# Mutating a nanobody against the Acidithrix DUF5318 protein

The target was the DUF5318 domain-containing protein from Acidithrix.

Target sequence: MERQSKIDISGVNERTVDFVLARRALLRAFGRGEVLKTEICDAQPELMRAALNLGKPKSSICPICRDTKLVSVYFAFGPKLPAHGRCLNSESEIDSILSRHIDAKVYEVEVCLNCKWNHLDRLLAPFVFGEESA

Starting nanobody, numbered sequentially like the target and not by an antibody scheme: QVQLQESGGGLVQPGGSLRLSCAASGRTYSDDIMSWFRQAPGKEREFVAVAGNREISTFYADSVQGRFTVSRDDAKNTVYLQMNSLKPEDTAVYYCAILQITASLRLRFYWGQGTQVTVSA

All structures, and every call on whether a mutation changed binding, were computed rather than measured.

## 1. Leu99 to Thr

The variant with Leu99 to Thr, in the nanobody's CDR3, showed better predicted binding than the starting design. Leucine had rested against target Phe77. Threonine kept that contact and added a hydrogen bond to target His84, so a small polar side chain may have suited the spot. CDR2 lost some packing with target Asp103 and Lys105, but this variant became the current lead.

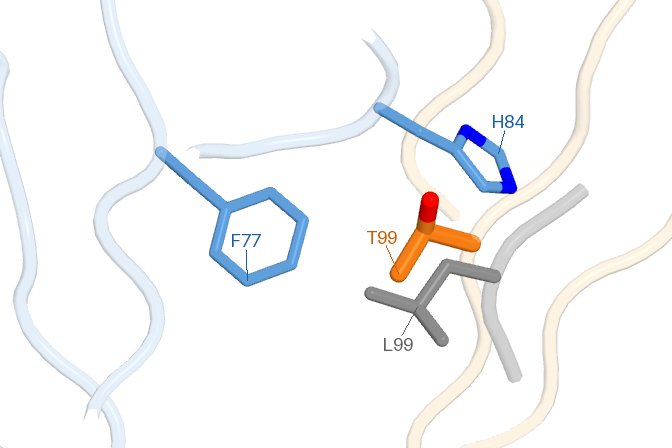
Leu99 to Thr beside target Phe77 and His84, with the old side chain gray, the new one orange and target residues blue. Dashes in these pictures mark polar contacts in a single prediction; the text goes by what most predictions agree on, which may be fewer bonds.

## 2. Arg108 to Gly

With Arg108 to Gly in CDR3, the nanobody was predicted to bind far more weakly than the current lead. The arginine had formed a salt bridge with target Asp42, hydrogen-bonded to its backbone and leaned on target Gln44. Glycine has no side chain to do that work, a likely cause, although the variant could not be placed reliably on the target.

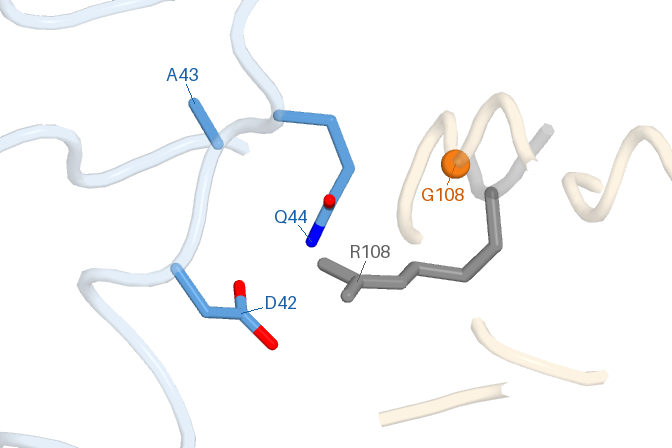
Arg108 to Gly, with target Asp42, Ala43 and Gln44.

## 3. Arg106 to Asn

Relative to the current lead, Arg106 to Asn made the nanobody a much poorer predicted binder. This CDR3 arginine had also paired with target Asp42, while reaching the target's Glu39 backbone and Ile40. Asparagine hydrogen-bonded to Asp42 and stayed against target Asn118, but apparently lacked the charge and length for the rest. Binder Arg108 also lost its bond to the Asp42 backbone.

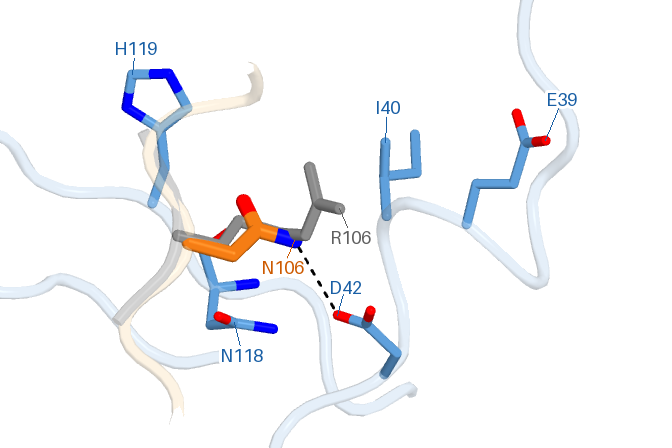
Arg106 to Asn among target Glu39, Ile40, Asp42 and Asn118.

## 4. Ile33 to Met, Ile98 to Ser and Arg108 to Gln

This step combined Ile33 to Met, Ile98 to Ser and Arg108 to Gln, and predicted binding deteriorated sharply. In the current lead, Ile33 in CDR1 lay against target Phe77 and Ile98 in CDR3 only grazed target His84. The variant gave no trustworthy complex. Removing the Arg108 salt bridge to target Asp42 was a plausible cause, but the mutations could not be judged separately.

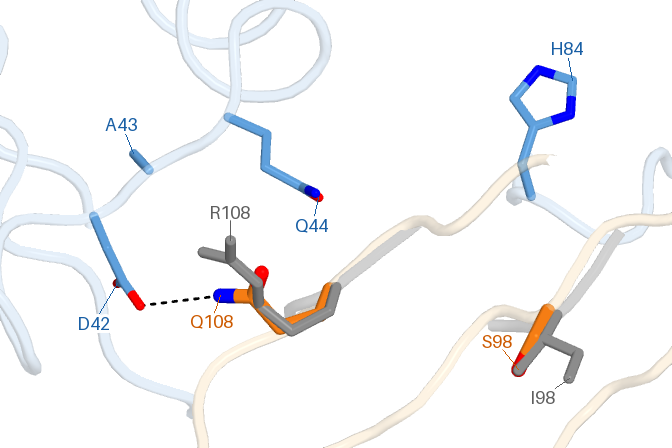
Arg108 to Gln and Ile98 to Ser, with target Asp42, Gln44 and His84.

## 5. Phe109 to Ile

The Phe109 to Ile variant showed poorer binding in the model. This CDR3 position kept its backbone hydrogen bond to target Gln44 and its contact with target Glu46, but no longer reached the target's Phe75 or His84. The smaller, branched side chain probably could not cover the surface that the ring had spanned.

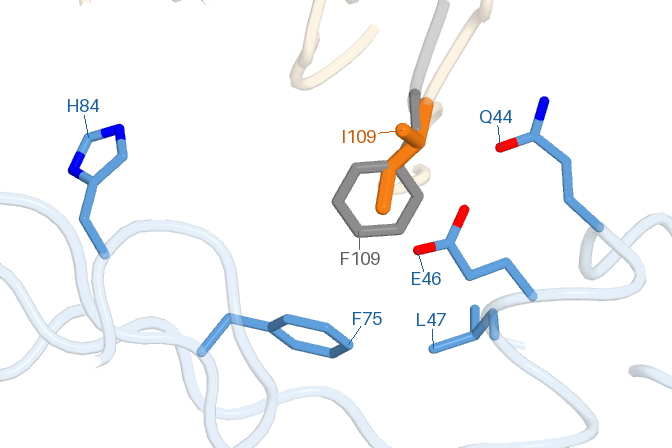
Phe109 to Ile near target Gln44, Glu46, Phe75 and His84.

## 6. Glu55 to Ile

Next came Glu55 to Ile in CDR2, which was predicted to bind more strongly than the current lead. Isoleucine gave up a salt bridge to target Lys105, kept the backbone hydrogen bond to it, and settled against that lysine and target Ile9. The nanobody shifted, bringing its Val50 to target His84 and its Ile56 to target Phe77. Nonpolar packing seemed worth more here than the charge pair, and Ile55 was carried forward with Thr99.

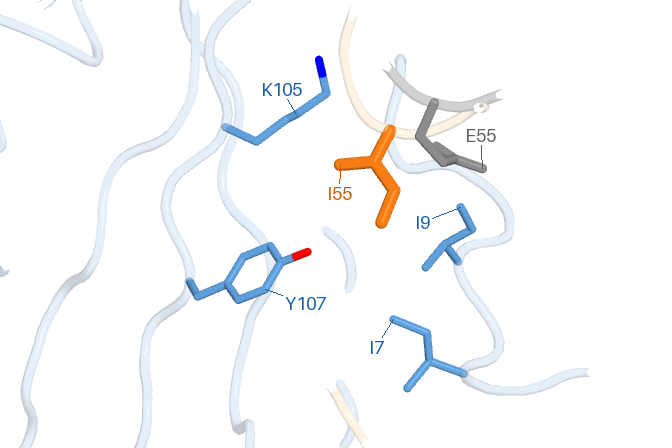
Glu55 to Ile, with target Ile7, Ile9, Lys105 and Tyr107.

## 7. Phe109 to Arg

Compared with the current lead, Phe109 to Arg gave a far poorer binder in the calculation. The ring had been lying against target Glu46, Leu47 and Phe75. Arginine kept the backbone bond to target Gln44 and found the backbone of target Gly85, but the packing disappeared and the nanobody moved. Together with step 5, this suggested a preference for a broad hydrophobic ring.

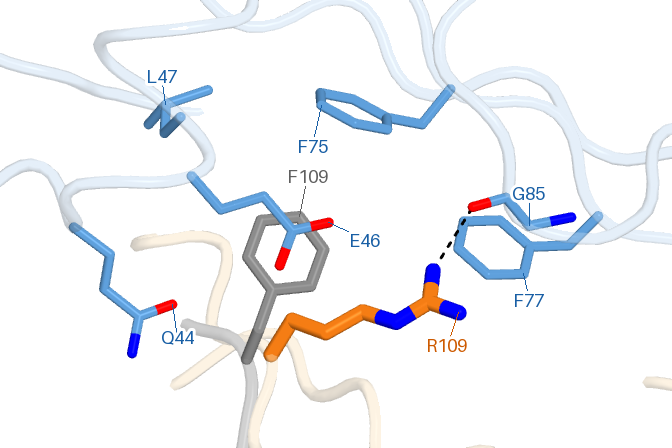
Phe109 to Arg among target Gln44, Glu46, Leu47, Phe75 and Gly85.

## 8. Tyr110 to Asn

For Tyr110 to Asn, computed binding fell far below that of the current lead. Either residue at this CDR3 position merely brushed target Gln44, so direct contacts did not explain the loss. The nanobody repositioned, and its Phe47 and Val50 left target His84. The tyrosine may have supported the shape of the loop.

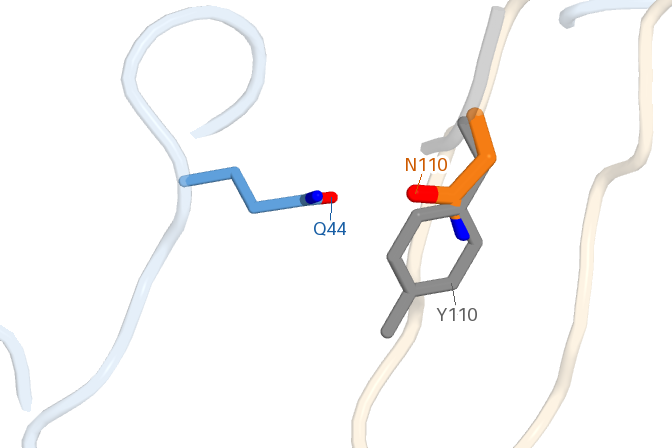
Tyr110 to Asn next to target Gln44.

## 9. Phe59 to Leu

The Phe59 to Leu variant showed much poorer predicted binding. The CDR2 phenylalanine had covered target Gly78, Pro79 and His84, whereas leucine met target Pro79, Lys80 and Leu81 in a shifted complex. Binder Leu107 also lost its hold on target Leu47 and Asn118. Flat rings fit well against glycine and proline, which may be why hydrophobicity alone was not enough.

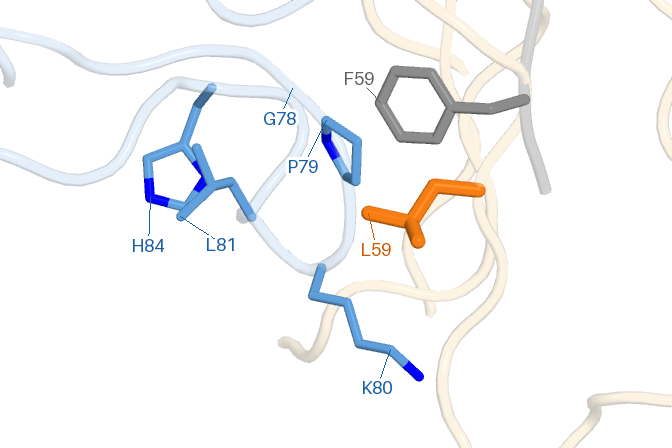
Phe59 to Leu beside target Gly78, Pro79, Lys80, Leu81 and His84.

## 10. Arg27 to His, Arg54 to Leu and Arg108 to Tyr

Evaluated together, Arg27 to His, Arg54 to Leu and Arg108 to Tyr gave a nanobody expected to bind more weakly than the current lead. Position 27 in CDR1 had no consistent target contact either way. Position 54 in CDR2 traded packing with target Ile9 for a backbone hydrogen bond to target Asn13. Tyr108 lost the salt bridge but still hydrogen-bonded to target Asp42 and touched target Gln44. That might explain why the drop was milder than with glycine, though tyrosine was never tested alone.

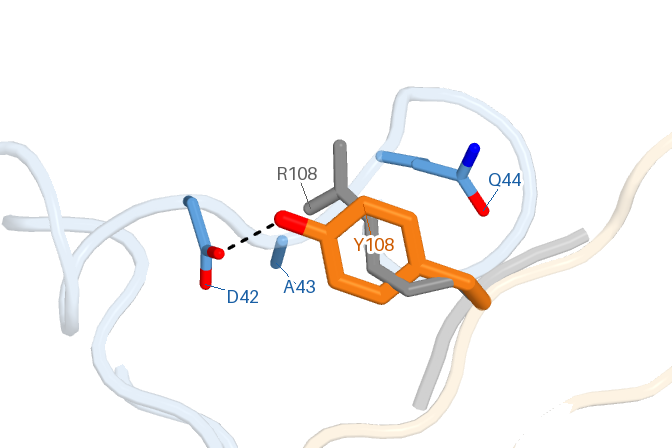
Arg108 to Tyr, with target Asp42, Ala43 and Gln44.

## 11. Arg106 to Met

Relative to the current lead, Arg106 to Met made a much poorer binder in the model. Methionine retained contact with target Ile40 and Asn118, but lost the salt bridge to target Asp42 and the bond to the target's Glu39 backbone. Asparagine had offered polarity and methionine offered length, so the position appeared to need arginine's combination of reach and positive charge.

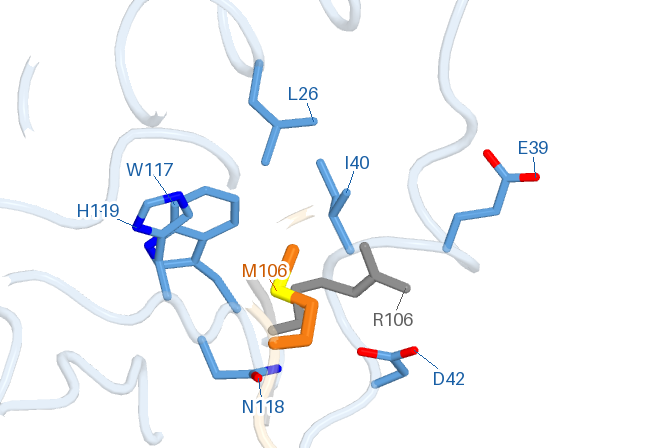
Arg106 to Met among target Glu39, Ile40, Asp42 and Asn118.

## 12. Ser57 to Thr

With Ser57 to Thr in CDR2, predicted binding stayed about the same, and the current lead was retained. Serine had hydrogen-bonded to target Asp103 through backbone and side chain, while threonine hardly reached it. Those bonds evidently added little, perhaps because water could replace them.

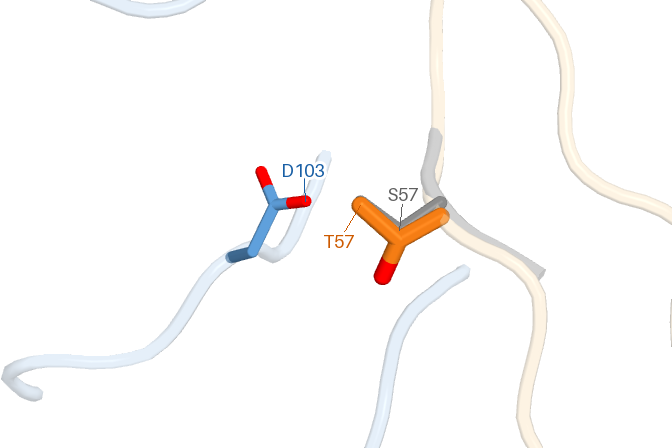
Ser57 to Thr next to target Asp103.

## 13. Arg54 to Val, Arg106 to Asn and Leu107 to Ile

The variant carrying Arg54 to Val, Arg106 to Asn and Leu107 to Ile showed far poorer computed binding. Val54 still touched target Ile9. Ile107 stayed against target Leu47, Phe75 and Val109, but lost target Tyr107 and the backbone bond to target Asn118. Asn106 again gave up the salt bridge to target Asp42, and step 3 suggested that this mutation alone could account for a large drop.

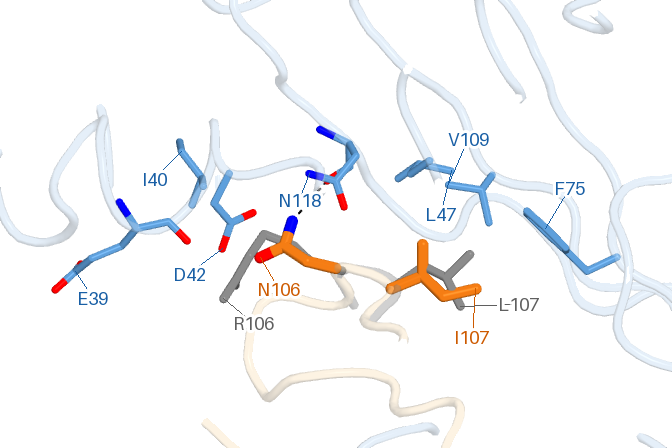
Leu107 to Ile and Arg106 to Asn, with target Asp42, Leu47, Phe75, Val109 and Asn118.

## 14. Ser35 to Gly, Phe59 to Tyr and Arg108 to Pro

This step tested Ser35 to Gly, Phe59 to Tyr and Arg108 to Pro, and the result was predicted to bind far more weakly than the current lead. No dependable binding arrangement emerged. Ser35 in CDR1 had hydrogen-bonded to target His84, which Phe59 also touched. Proline at 108 removed a charged partner of target Asp42 and may have distorted CDR3, but the blame could not be apportioned.

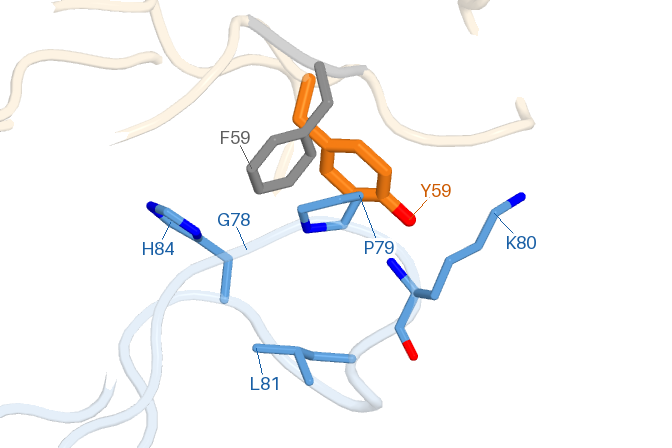
Phe59 to Tyr, with the variant laid onto the earlier design's pose, near target Gly78, Pro79 and His84.

## 15. Thr99 to Arg, Arg106 to Gln and Arg108 to Phe

Against the current lead, Thr99 to Arg, Arg106 to Gln and Arg108 to Phe made a much poorer predicted binder. Its placement was too uncertain to read new contacts. The mutations removed the arginines paired with target Asp42 and put a long, charged side chain where threonine had met target Phe77. Either change could have hurt.

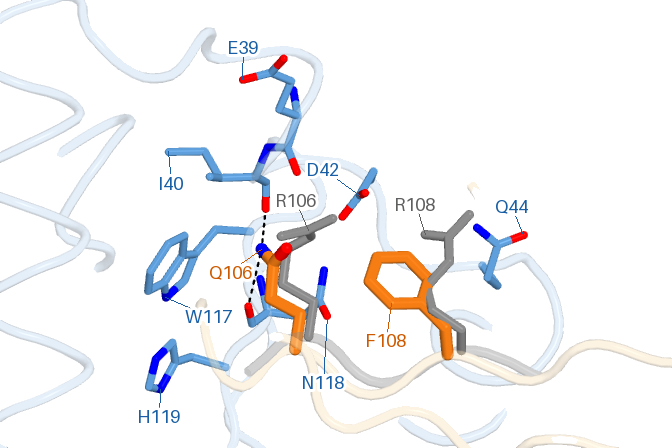
Arg106 to Gln and Arg108 to Phe, with target Glu39, Ile40, Asp42 and Gln44.

## 16. Ile55 to Phe, Ser104 to Thr and Leu105 to Gly

With Ile55 to Phe, Ser104 to Thr and Leu105 to Gly, predicted binding improved, and this variant became the current lead. Phe55 kept the backbone bond to target Lys105 and exchanged target Ile9 for a hydrophobic patch made of the target's Val17, Leu123, Val128 and Phe129.

In CDR3, Thr104 stayed on target Leu26, adding contact with target Met1 and a backbone hydrogen bond to target His119. Gly105 surrendered leucine's packing with target Ile7, Phe19, His119 and Leu120, but preserved the backbone pairing with Leu120. Binder Arg27, Ser30 and Arg54 also gained hydrogen bonds to the target's N-terminal backbone. The ring's fit and the newly engaged N-terminus were both plausible contributors, and no single mutation could be credited.

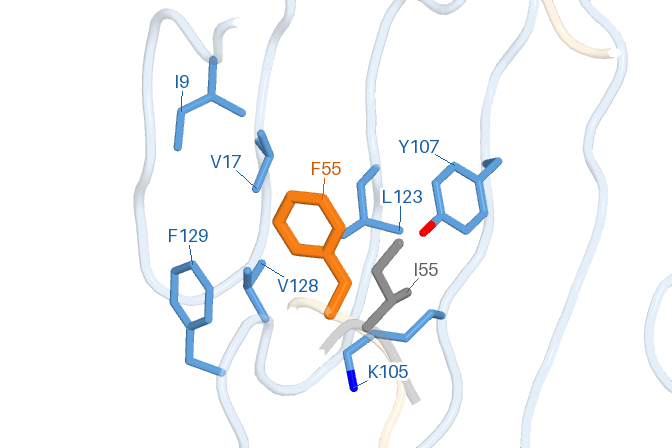
Ile55 to Phe, with target Ile9, Val17, Lys105, Leu123, Val128 and Phe129.

## 17. Phe55 to Glu

The Phe55 to Glu variant, which restored the starting residue, showed much poorer modelled binding. Glutamate left the hydrophobic patch and only skimmed target Lys105, without recovering the earlier salt bridge. The nanobody shifted, and CDR1 lost contacts with target Gln4 and Ser5. As in step 6, a nonpolar side chain seemed the better match.

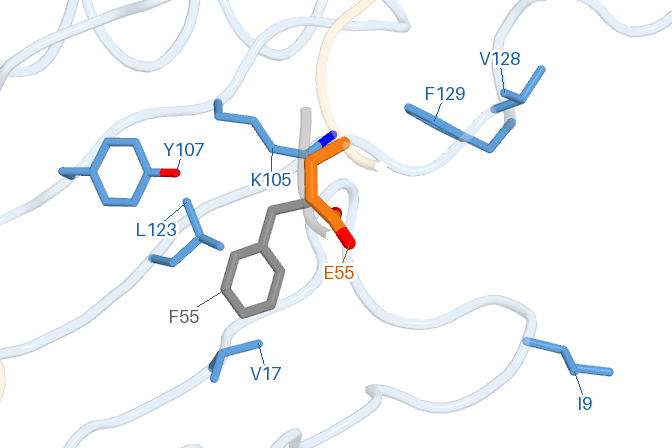
Phe55 to Glu near target Val17, Lys105, Leu123, Val128 and Phe129.

## 18. Ile33 to Tyr

With Ile33 to Tyr, the nanobody was predicted to bind more weakly than the current lead. Tyrosine kept the contacts with target Phe77 and Tyr107 and even hydrogen-bonded to the latter. However, the complex rearranged, and binder Arg27, Tyr29 and Ser30 lost contacts with target Gln4 and Ser5. The extra bulk probably cost more elsewhere in CDR1 than the new bond repaid.

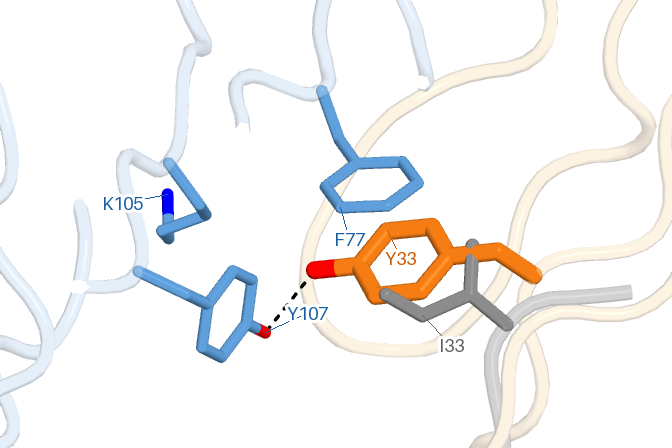
Ile33 to Tyr beside target Phe77, Lys105 and Tyr107.

## The best design and what the predictions favored

The best design came from step 16, and its predicted binding was far better than that of the start. It carried Glu55 to Phe, Leu99 to Thr, Ser104 to Thr and Leu105 to Gly, and its interface was modelled with confidence.

Final sequence: QVQLQESGGGLVQPGGSLRLSCAASGRTYSDDIMSWFRQAPGKEREFVAVAGNRFISTFYADSVQGRFTVSRDDAKNTVYLQMNSLKPEDTAVYYCAITQITATGRLRFYWGQGTQVTVSA

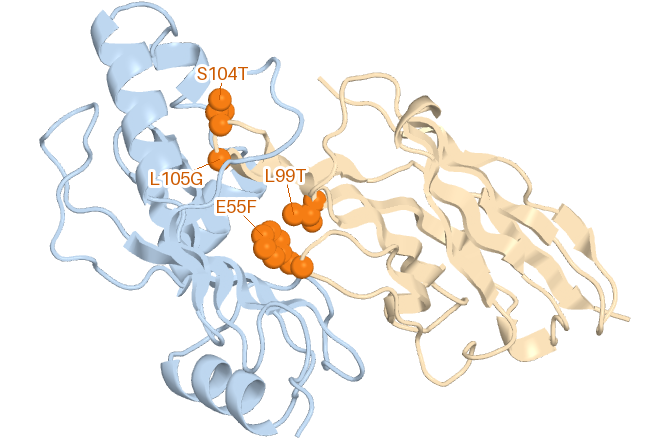
The whole final complex, with the target pale blue, the binder pale orange and side chains that differ from the start as orange spheres.

The predictions favored arginines at binder positions 106 and 108, long and charged enough to pair with target Asp42 and bond to the nearby backbone. They favored phenylalanine at 109 against target Glu46, Leu47 and Phe75, and at 59 against target Gly78, Pro79 and His84. Position 55 did best when hydrophobic, with phenylalanine reaching the patch around target Leu123 and Phe129.

Modest side chains were preferred beside target Phe77, namely binder Ile33 and Thr99. Binder Thr104 and Gly105 made backbone bonds to target His119 and Leu120, although they were only introduced as a package with Phe55.

The predictions argued against replacing Arg106 or Arg108, removing the rings at 59 or 109, placing glutamate at 55, or adding bulk at 33. They also favored keeping Tyr110, despite how little of the target it touched.